The target is an ABM domain-containing protein from an Alphaproteobacteria bacterium, and the sequence used here may be just one domain of it.

Target sequence: MYQVTITNTFPSDSDCDMFIMVLQQQWPNFINRLPEARMDIFRSEKDQNVMQASWTFQSKEQAAEMQAIADHIILPYRKKLMPKVVRFEGEFVATVSESEN

The binder was a 119-residue nanobody, numbered sequentially along its chain rather than by an antibody scheme.

Starting binder: EVQLQESGGGLVQAGGSLRLSCAASGRTDDTILMGWFRQAPGKEREFVAEIFLEGGLTYYADSVKGRFTISRDNAKNTVYLQMNSLKPEDTAVYYCAAYDVYRGGYSYWGQGTQVTVSS

Computed backbone of the complex, before any changes:
């Protein structure tokens, strides 16, 4: 299991609205090329011009496939909206859950 | 506006091969991928294969993997579907389609070409 989180800070709240709409418009047409991959979209509670796309993949290779698709369907909008981007990638290490006693 | 023209359909025996072509013309600047869909009588149109016009990344429906190959001519706005090991179940009208990045979907369609696979 491999995670990619992409935090975008846009020049305005409405640019952030637009980008969130684009993700919801574009990705349903392609996400089935990424078996068992999942994208969750979050908006910053504090700053309405900030959002995060949180991806969970089966593997690092699947994350690379996602990026190849995104270079076609998302990158044109990034060039228009010009967000500042912070990216995190990592392999799964562990789940912490409640244990008895 | 993008215009799509299919060719190469016809009648072929089961186990045979056929190659479809789709030429794209007009304003293709925003076209990021082209694909093939098919529709058998009484069924919904279904995805067959697609190719990204830059980088050549391809995807196939499970029902055609290993038998069909999508490709493109780098010098022309033409994509091909090589269909091998054809089965009667592949009988359908095959449509070429072009995906416009800003419309967010397959927005342009050809008129279709009939493929008939006989036993």
């Amino acid at each position: 299991m491999y995670q990619v989180t992409i935090t975008n800070t846009f020049p305005s709240d409405s640019d952030c609205d637009m980008f969130i709409m684009v993700l919801q418009q574009q990705w349903p047409n392609f996400i089935n090329r990424l078996p068992e991959a999942r994208m969750d979209i979050f908006r910053s509670e504090k700053d309405q011009n900030v959002m995060q796309a949180s991806w969970t993949f089966q593997s690092k290779e699947q994350a690379a496939e996602m990026q190849a698709i995104a270079d076609h369907i998302i990158l044109p909008y990034r060039k228009k909206l010009m967000p500042k981007v912070v990216r995190f990638e990592g392999e799964f290490v562990a789940t912490v859950s409640e244990s008895e006693n | 506006e993008v215009q799509l023209q299919e060719s190469g359909g016809g009648l072929v025996q089961a186990g045979g091969s056929l190659r479809l072509s789709c030429a794209a013309s007009g304003r293709t600047d925003d076209t990021i991928l082209m694909g093939w869909f098919r529709q058998a009588p009484g069924k919904e149109r279904e995805f067959v294969a697609e190719i990204f016009l830059e980088g050549g990344l391809t995807y196939y429906a499970d029902s055609v993997k290993g038998r069909f190959t999508i490709s493109r001519d780098n010098a022309k706005n033409t994509v091909y579907l090589q269909m091998n090991s054809l089965k009667p179940e592949d009988t359908a009208v095959y449509y070429c389609a072009a995906y416009d990045v800003y419309r967010g979907g397959y927005s342009y369609w050809g008129q279709g070409t009939q493929v008939t696979v006989s036993s």

The site lay on the target's helices. One stretch contributed Gln25, Gln26, Asn29, Phe30 and Arg33, and another contributed Glu65, Ala68, Ile69, His72, Ile73, Pro76, Tyr77 and Lys80. All structures and outcomes here were computed by modelling the complex, and none was measured. The starting binder had no reliable placement on the target and served as the first lead. Each mutant was built on the current lead and compared with it.

## Mutant 1: V101F

V101F put an aromatic ring in place of a small branched side chain in the binder's CDR3. With the starting pose unsettled, Val101 had no known partners. Computed binding went down. The mutant also lacked a dependable pose, so no contact could explain the drop, and Val101 stayed.

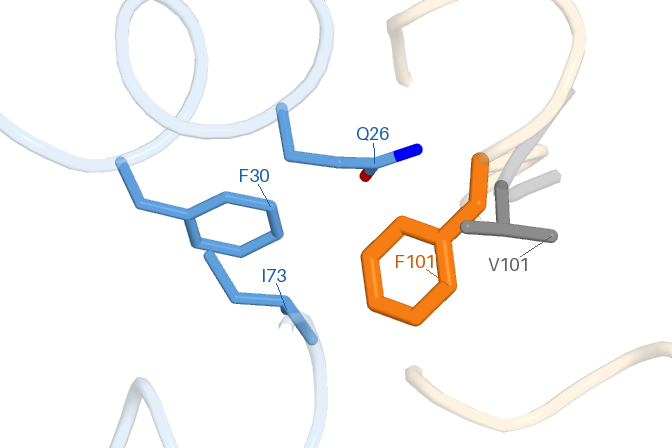
V101F near target Gln26, Phe30 and Ile73, with the old binder laid onto the new pose, the old side chain in gray, the new one in orange and target residues in blue. Dashes in these pictures mark polar contacts in a single prediction; the text goes by what most predictions agree on, which may be fewer bonds.

## Mutant 2: Y102V

Y102V removed the ring and hydroxyl from the next CDR3 residue, whose contacts were likewise undefined. The mutant scored below the current lead and was dropped. Its placement remained uncertain, though the loss of a broad packing surface may have mattered.

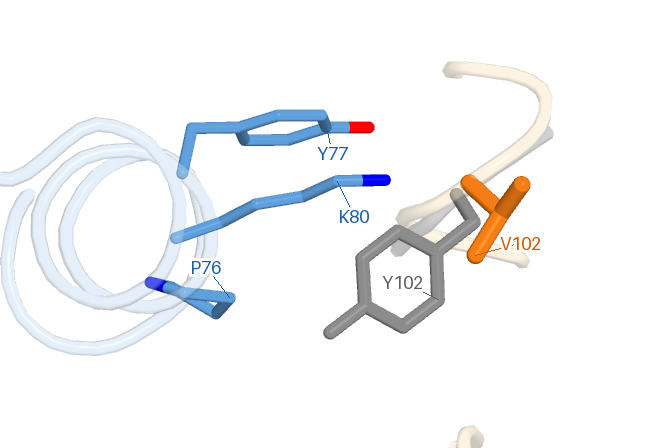
Y102V with target Pro76, Tyr77 and Lys80.

## Mutant 3: F52Y + Y59W + Y99P

In the binder's CDR2, Phe52 gained a hydroxyl and Tyr59 became the larger tryptophan, while Tyr99 in CDR3 became proline. None of the old residues had established contacts. The combination was predicted to weaken binding and was discarded. No trustworthy pose emerged, and the effect could not be divided among the changes.

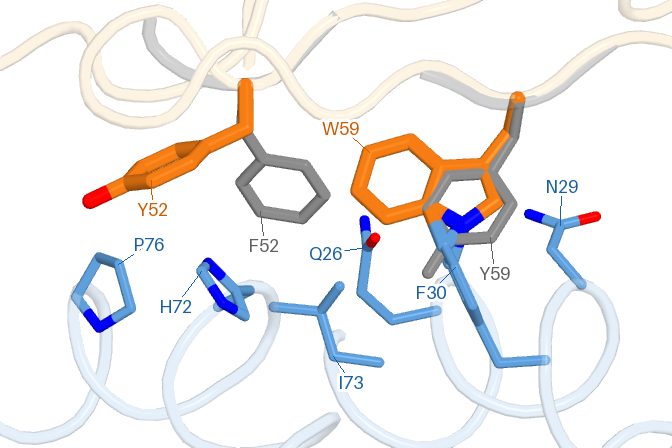
Y59W and F52Y near target Phe30, His72 and Ile73, with the old binder laid onto the new pose.

## Mutant 4: I32L + F52R + G104R

This mutant swapped the binder's CDR1 Ile32 for its isomer leucine and placed arginines at Phe52 and at Gly104 in CDR3, all positions without assigned partners. These changes were expected to reduce affinity, so the starting design remained the lead. The complex was again too uncertain to show why.

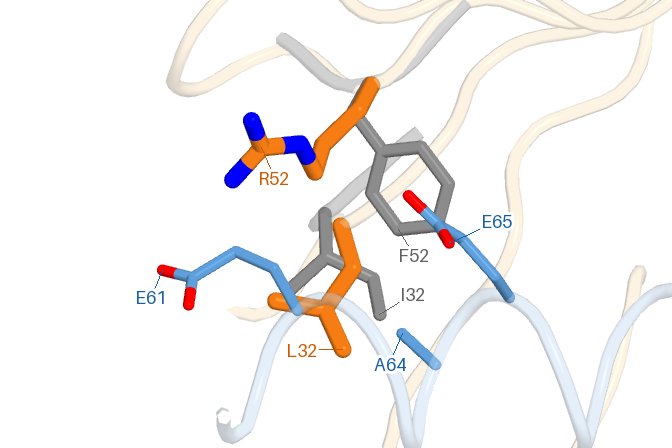
F52R and I32L near target Glu61, Ala64 and Glu65, with the old binder laid onto the new pose.

## Mutant 5: G104A

G104A added a methyl group to the binder's CDR3 at a glycine with no defined contacts. Computed binding went up, and this mutant became the current lead.

The binder now had a credible pose. Its Ala104 rested against target Gln25 and Gln26 and made a backbone hydrogen bond to target Asn29. Alanine allows fewer backbone conformations than glycine, so it may have steadied the loop while supplying a little packing surface.

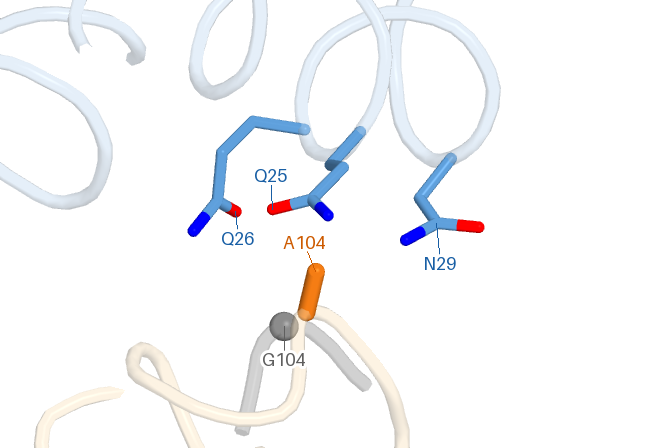
G104A with target Gln25, Gln26 and Asn29.

## Mutant 6: Y102F

Y102F removed the hydroxyl from binder Tyr102, which lay against target Tyr77. Computed binding was essentially unchanged, and the lead kept its tyrosine.

Phe102 touched target Pro76 and Lys80 as well as Tyr77, but elsewhere the binder's framework Phe47 lost contact with target Arg33. The gain and loss may have offset each other. The hydroxyl appeared dispensable as long as the ring remained.

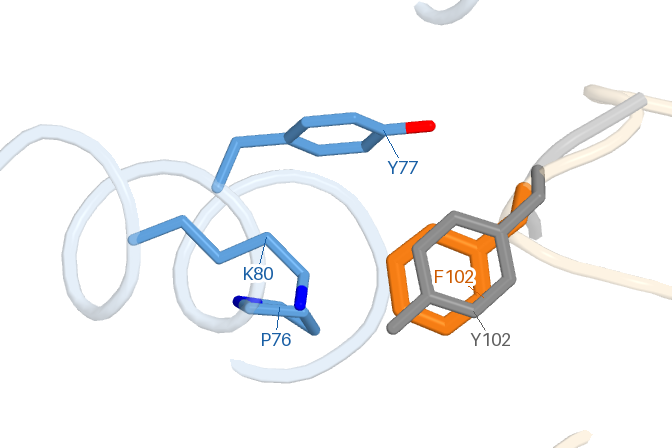
Y102F with target Pro76, Tyr77 and Lys80.

## Mutant 7: F52K

Binder Phe52 sat against target Phe30, Ile69 and His72, bridging the two stretches of the site. F52K replaced its ring with a flexible, positively charged chain. The change was predicted to destabilize the complex severely and was not kept.

The binder no longer had a reliable placement. Lysine probably could not cover this largely nonpolar patch as a flat ring did, and burying its charge there would be costly.

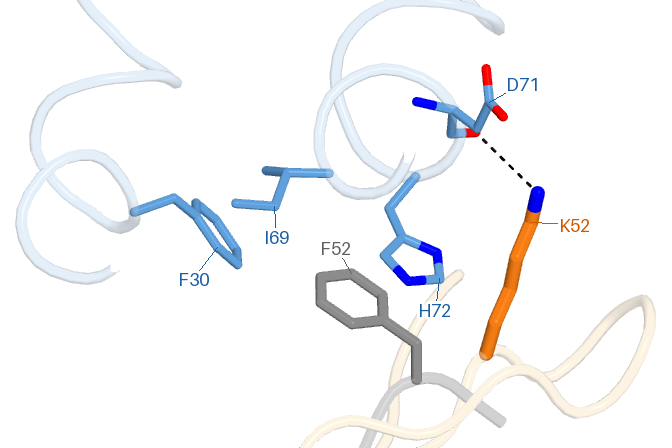
F52K with target Phe30, Ile69, Asp71 and His72.

## Mutant 8: I32V

I32V trimmed one carbon from binder Ile32, which pressed against target His72. The mutant scored far above the current lead and replaced it, carrying G104A along.

Val32 only grazed His72, so added contact at this position did not explain the gain. One possibility is that isoleucine crowded the histidine and the shorter side chain let neighbouring loops settle more comfortably.

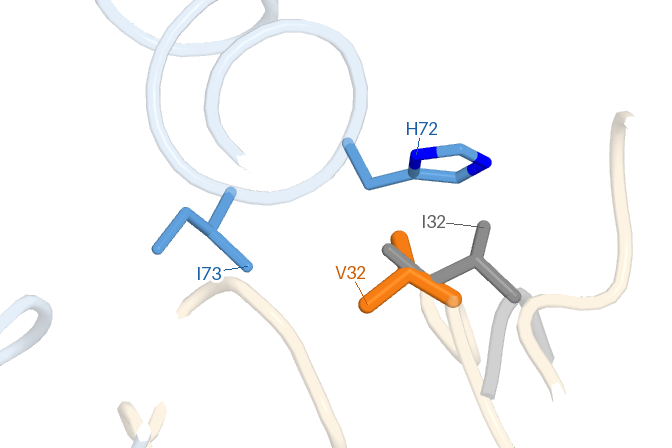
I32V with target His72 and Ile73.

## Mutant 9: Y102F + A104P + S107A

All of these changes fell in the binder's CDR3. In the current lead, Tyr102 contacted target Pro76, Tyr77 and Lys80, Ala104 met Gln25, Gln26 and Asn29, and Ser107 had no consistent partner. Together the changes were predicted to weaken binding, and they were set aside.

Phe102 kept the same partners, Ala107 made no lasting contact, and binder Val101 picked up target Pro76. Pro104 still touched both glutamines but lacked the backbone hydrogen bond to Asn29. Proline has no amide hydrogen and restricts the backbone, which made it a plausible cause, although it was not tested alone.

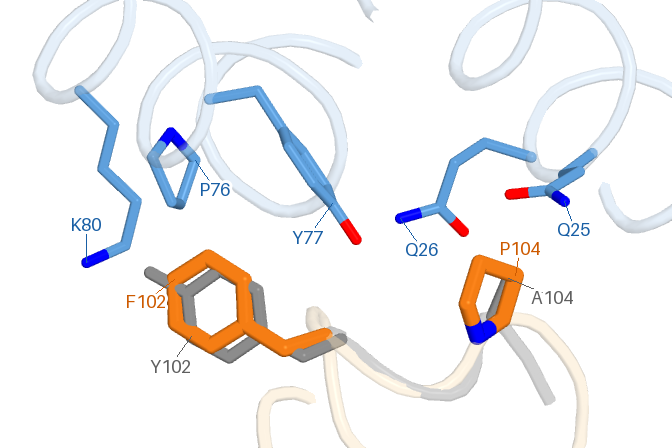
A104P and Y102F with target Gln25, Gln26, Pro76, Tyr77 and Lys80.

## Mutant 10: Y99K + V101Q + G105K

Binder Tyr99 hydrogen-bonded to target Gln26 and Asn29 and lay against Asn29 and Phe30. Binder Val101 touched target Ile73 and made backbone hydrogen bonds to Gln26 and Tyr77, while binder Gly105 just brushed Asn29. With lysine, glutamine and lysine in their respective places, computed binding fell steeply, and the lead stood.

No dependable pose remained. Long polar chains probably could not reproduce the tyrosine's mix of packing and hydrogen bonding or the valine's compact fit, but the separate effects were unknown.

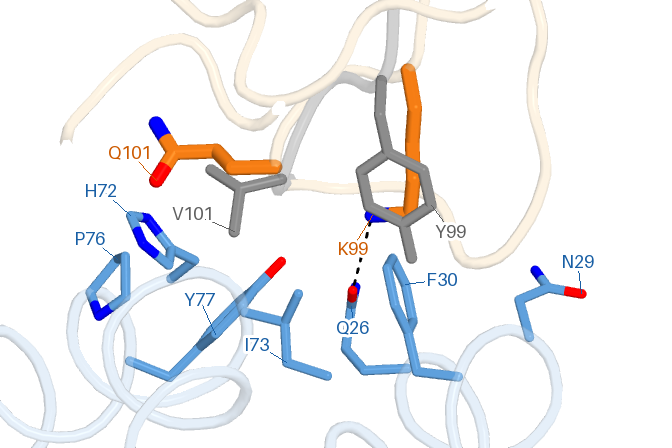
V101Q and Y99K with target Gln26, Asn29, Phe30, Ile73 and Tyr77.

## Mutant 11: L33E + Y59Q + A104L

These changes spanned the binder's three CDRs. Leu33 contacted target Phe30, and Tyr59 lay across target Arg33, Glu65 and Ile69, with a hydrogen bond to Glu65. Ala104 sat by target Gln25, Gln26 and Asn29. The mutant scored far below the current lead and was dropped.

Its placement became uncertain. A charge beside Phe30, the loss of the tyrosine ring and extra bulk at binder position 104 could each have contributed.

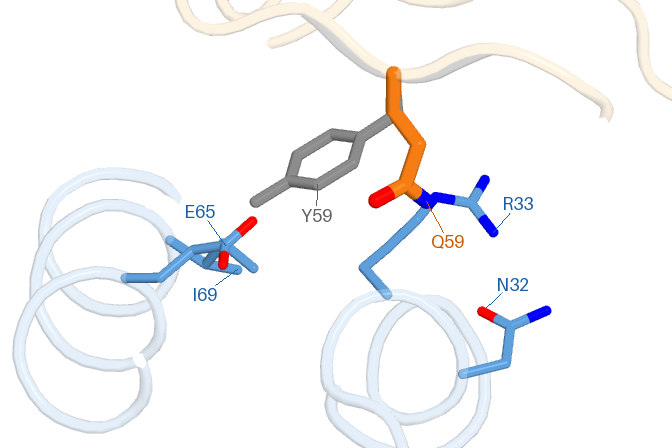
Y59Q near target Asn32, Arg33, Glu65 and Ile69, with the mutant laid onto the earlier design's pose.

## Mutant 12: V101F

V101F was tried again, now in a lead where binder Val101 touched target Ile73 and bonded through its backbone to Gln26 and Tyr77. The change was expected to reduce affinity greatly, so valine was retained.

The model could no longer place the binder with confidence. A phenyl ring may have been too large to fit while the backbone stayed close enough for those hydrogen bonds. That reading agreed with mutant 1 and with the longer glutamine in mutant 10.

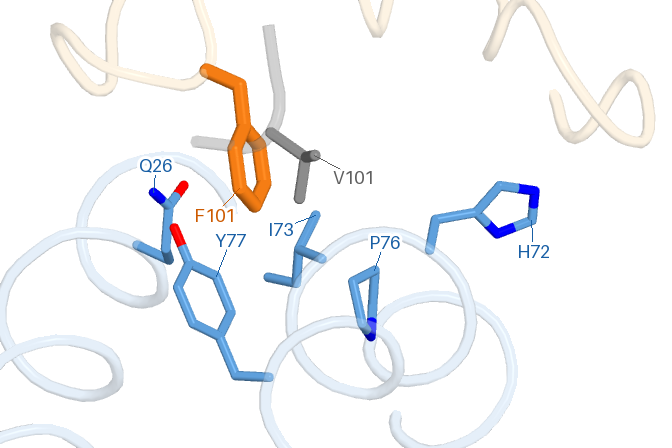
V101F with target Gln26, His72, Ile73, Pro76 and Tyr77.

## Mutant 13: A104V

A104V enlarged binder Ala104, which touched target Gln25 and Gln26 and hydrogen-bonded to Asn29. The mutant scored about level with the current lead, and alanine stayed.

Val104 kept both glutamine contacts but not the backbone hydrogen bond. Its extra surface may have compensated. The result also suggested that losing this bond was not enough by itself to explain mutant 9.

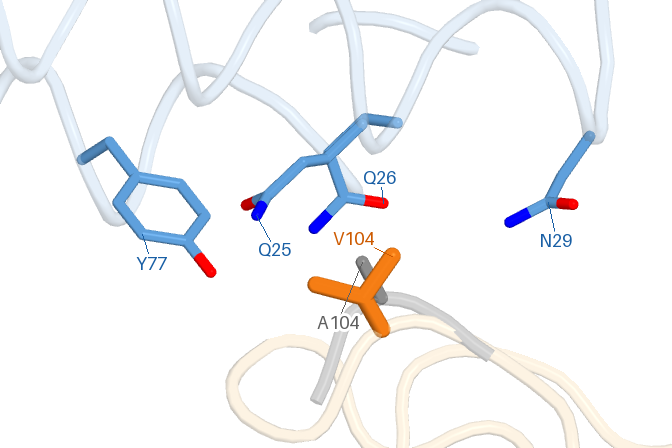
A104V with target Gln25, Gln26, Asn29 and Tyr77.

## Mutant 14: F52Q

F52Q put a neutral amide in place of the binder ring that contacted target Phe30, Ile69 and His72. Computed binding went down sharply, and Phe52 was kept.

As with lysine, the binder lost its defined pose. Because glutamine is uncharged, the shared problem was probably the replacement of a broad nonpolar ring with a flexible polar chain, rather than charge alone.

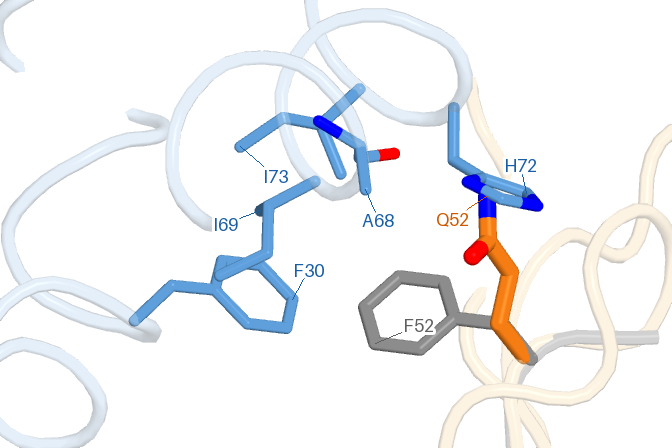
F52Q near target Phe30, Ile69, His72 and Ile73, with the mutant laid onto the earlier design's pose.

## Mutant 15: T31I + E54S + Y102F

In the binder, CDR1 Thr31 had no consistent partner, CDR2 Glu54 made a backbone hydrogen bond to target His72, and Tyr102 contacted target Pro76, Tyr77 and Lys80. This set of changes was predicted to strengthen binding, and all three were carried into the new lead.

Ser54 kept the hydrogen bond and also nestled against His72. Ile31 made no lasting contact, and Phe102 kept the tyrosine's partners. Elsewhere, binder Val32 closed in on His72 and binder Val101 reached Pro76. A snugger fit along this helix may have been responsible. No single change could be credited, and Y102F alone had been neutral in an earlier lead.

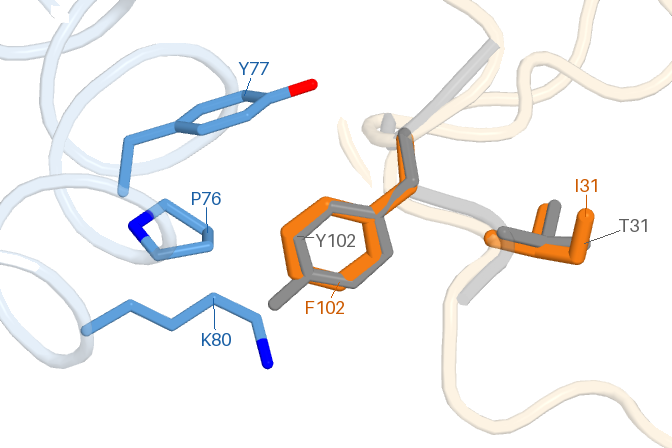
Y102F and T31I with target Pro76, Tyr77 and Lys80.

## Mutant 16: V32I + L33G + S54E

This mutant restored the starting residues at binder Val32 and Ser54, both of which touched target His72. It also removed the side chain of binder Leu33, which rested on target Phe30. The combination was predicted to destabilize the complex strongly and was not adopted.

Ile32 reached target His72 and Ile73, Gly33 had no steady partner, and Glu54 kept only its backbone hydrogen bond. Binder Glu50 and Leu57 gained contacts with target Phe30 and Ala68, respectively, while binder Tyr59 lost both its packing and its hydrogen bond with Glu65. Renewed crowding at His72 and a gap beside Phe30 may have shifted the interface, though the changes were not separated.

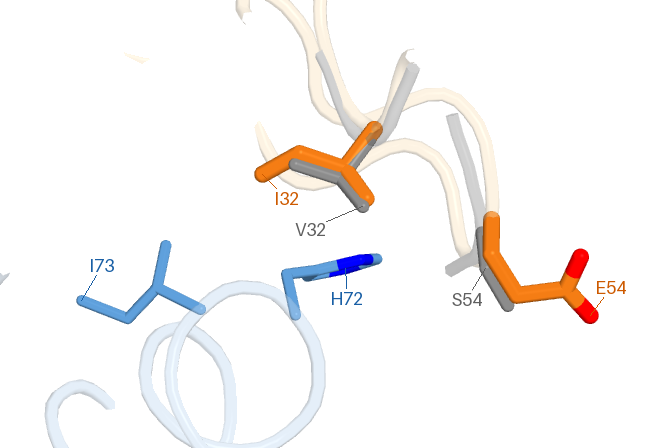
V32I and S54E with target His72 and Ile73.

## Mutant 17: D100E

D100E lengthened an acidic side chain in the binder's CDR3, where Asp100 had no persistent target contact. The change made no appreciable difference to computed binding, and aspartate stayed. Glu100 also found no partner, so a substitution that kept the charge probably left the interface undisturbed.

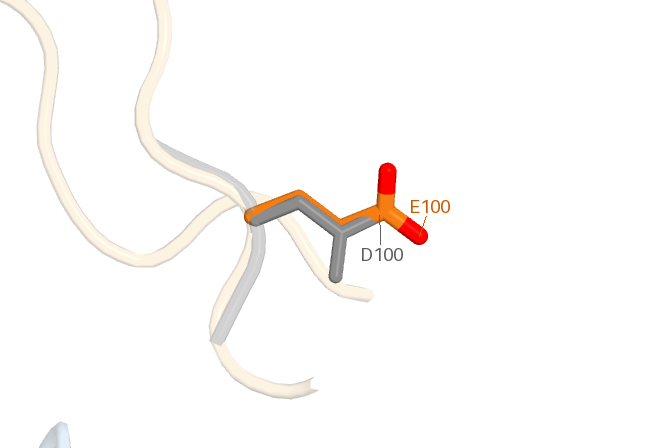
D100E, with no target residue close enough to be drawn.

## The resulting design

The best design overall was mutant 15, which carried T31I + I32V + E54S + Y102F + G104A relative to the start. It scored far above the starting binder, although its predicted interface was only moderately confident.

Final binder: EVQLQESGGGLVQAGGSLRLSCAASGRTDDIVLMGWFRQAPGKEREFVAEIFLSGGLTYYADSVKGRFTISRDNAKNTVYLQMNSLKPEDTAVYYCAAYDVFRAGYSYWGQGTQVTVSS

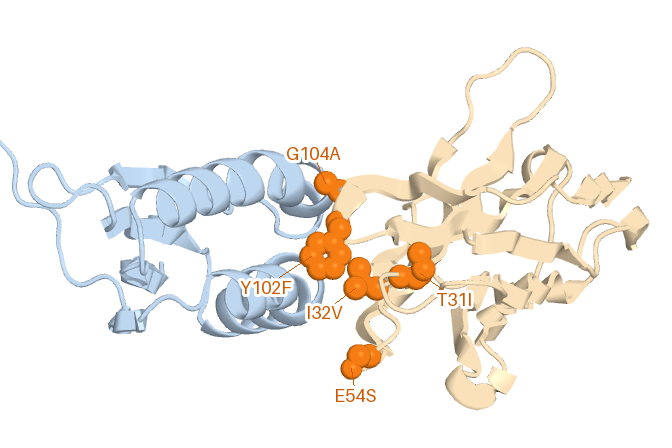
The whole final complex, with the target in pale blue, the binder in pale orange and side chains that differ from the start as orange spheres.

## What the predictions favored

The predictions favored a nonpolar centre over target Phe30, Ile69 and His72, with a phenyl ring at binder position 52. Lysine or glutamine there was expected to reduce affinity greatly. Binder Leu33 added cover for Phe30, and binder Tyr59 and Tyr99 combined ring packing with hydrogen bonds, to target Glu65 and to Gln26 and Asn29, respectively. These three were changed only in combinations, all unfavorable, so the case for keeping them was less direct. Target Arg33 met binder Phe47 and formed a salt bridge with binder Glu50, neither of which was varied.

Compact side chains were favored where the binder's loops approached the helices. Beside target His72, valine was preferred to isoleucine at position 32, and serine at 54 belonged to a favorable combination. Position 101 suited valine, with its backbone bonded to target Gln26 and Tyr77. Position 104 preferred alanine to glycine and tolerated valine. Position 102 accepted either tyrosine or phenylalanine against target Pro76, Tyr77 and Lys80.

The predictions argued against polar replacements for the central ring, added bulk at binder position 101 and loss of the ring at 102. More tentatively, they also argued against proline or long side chains at 104.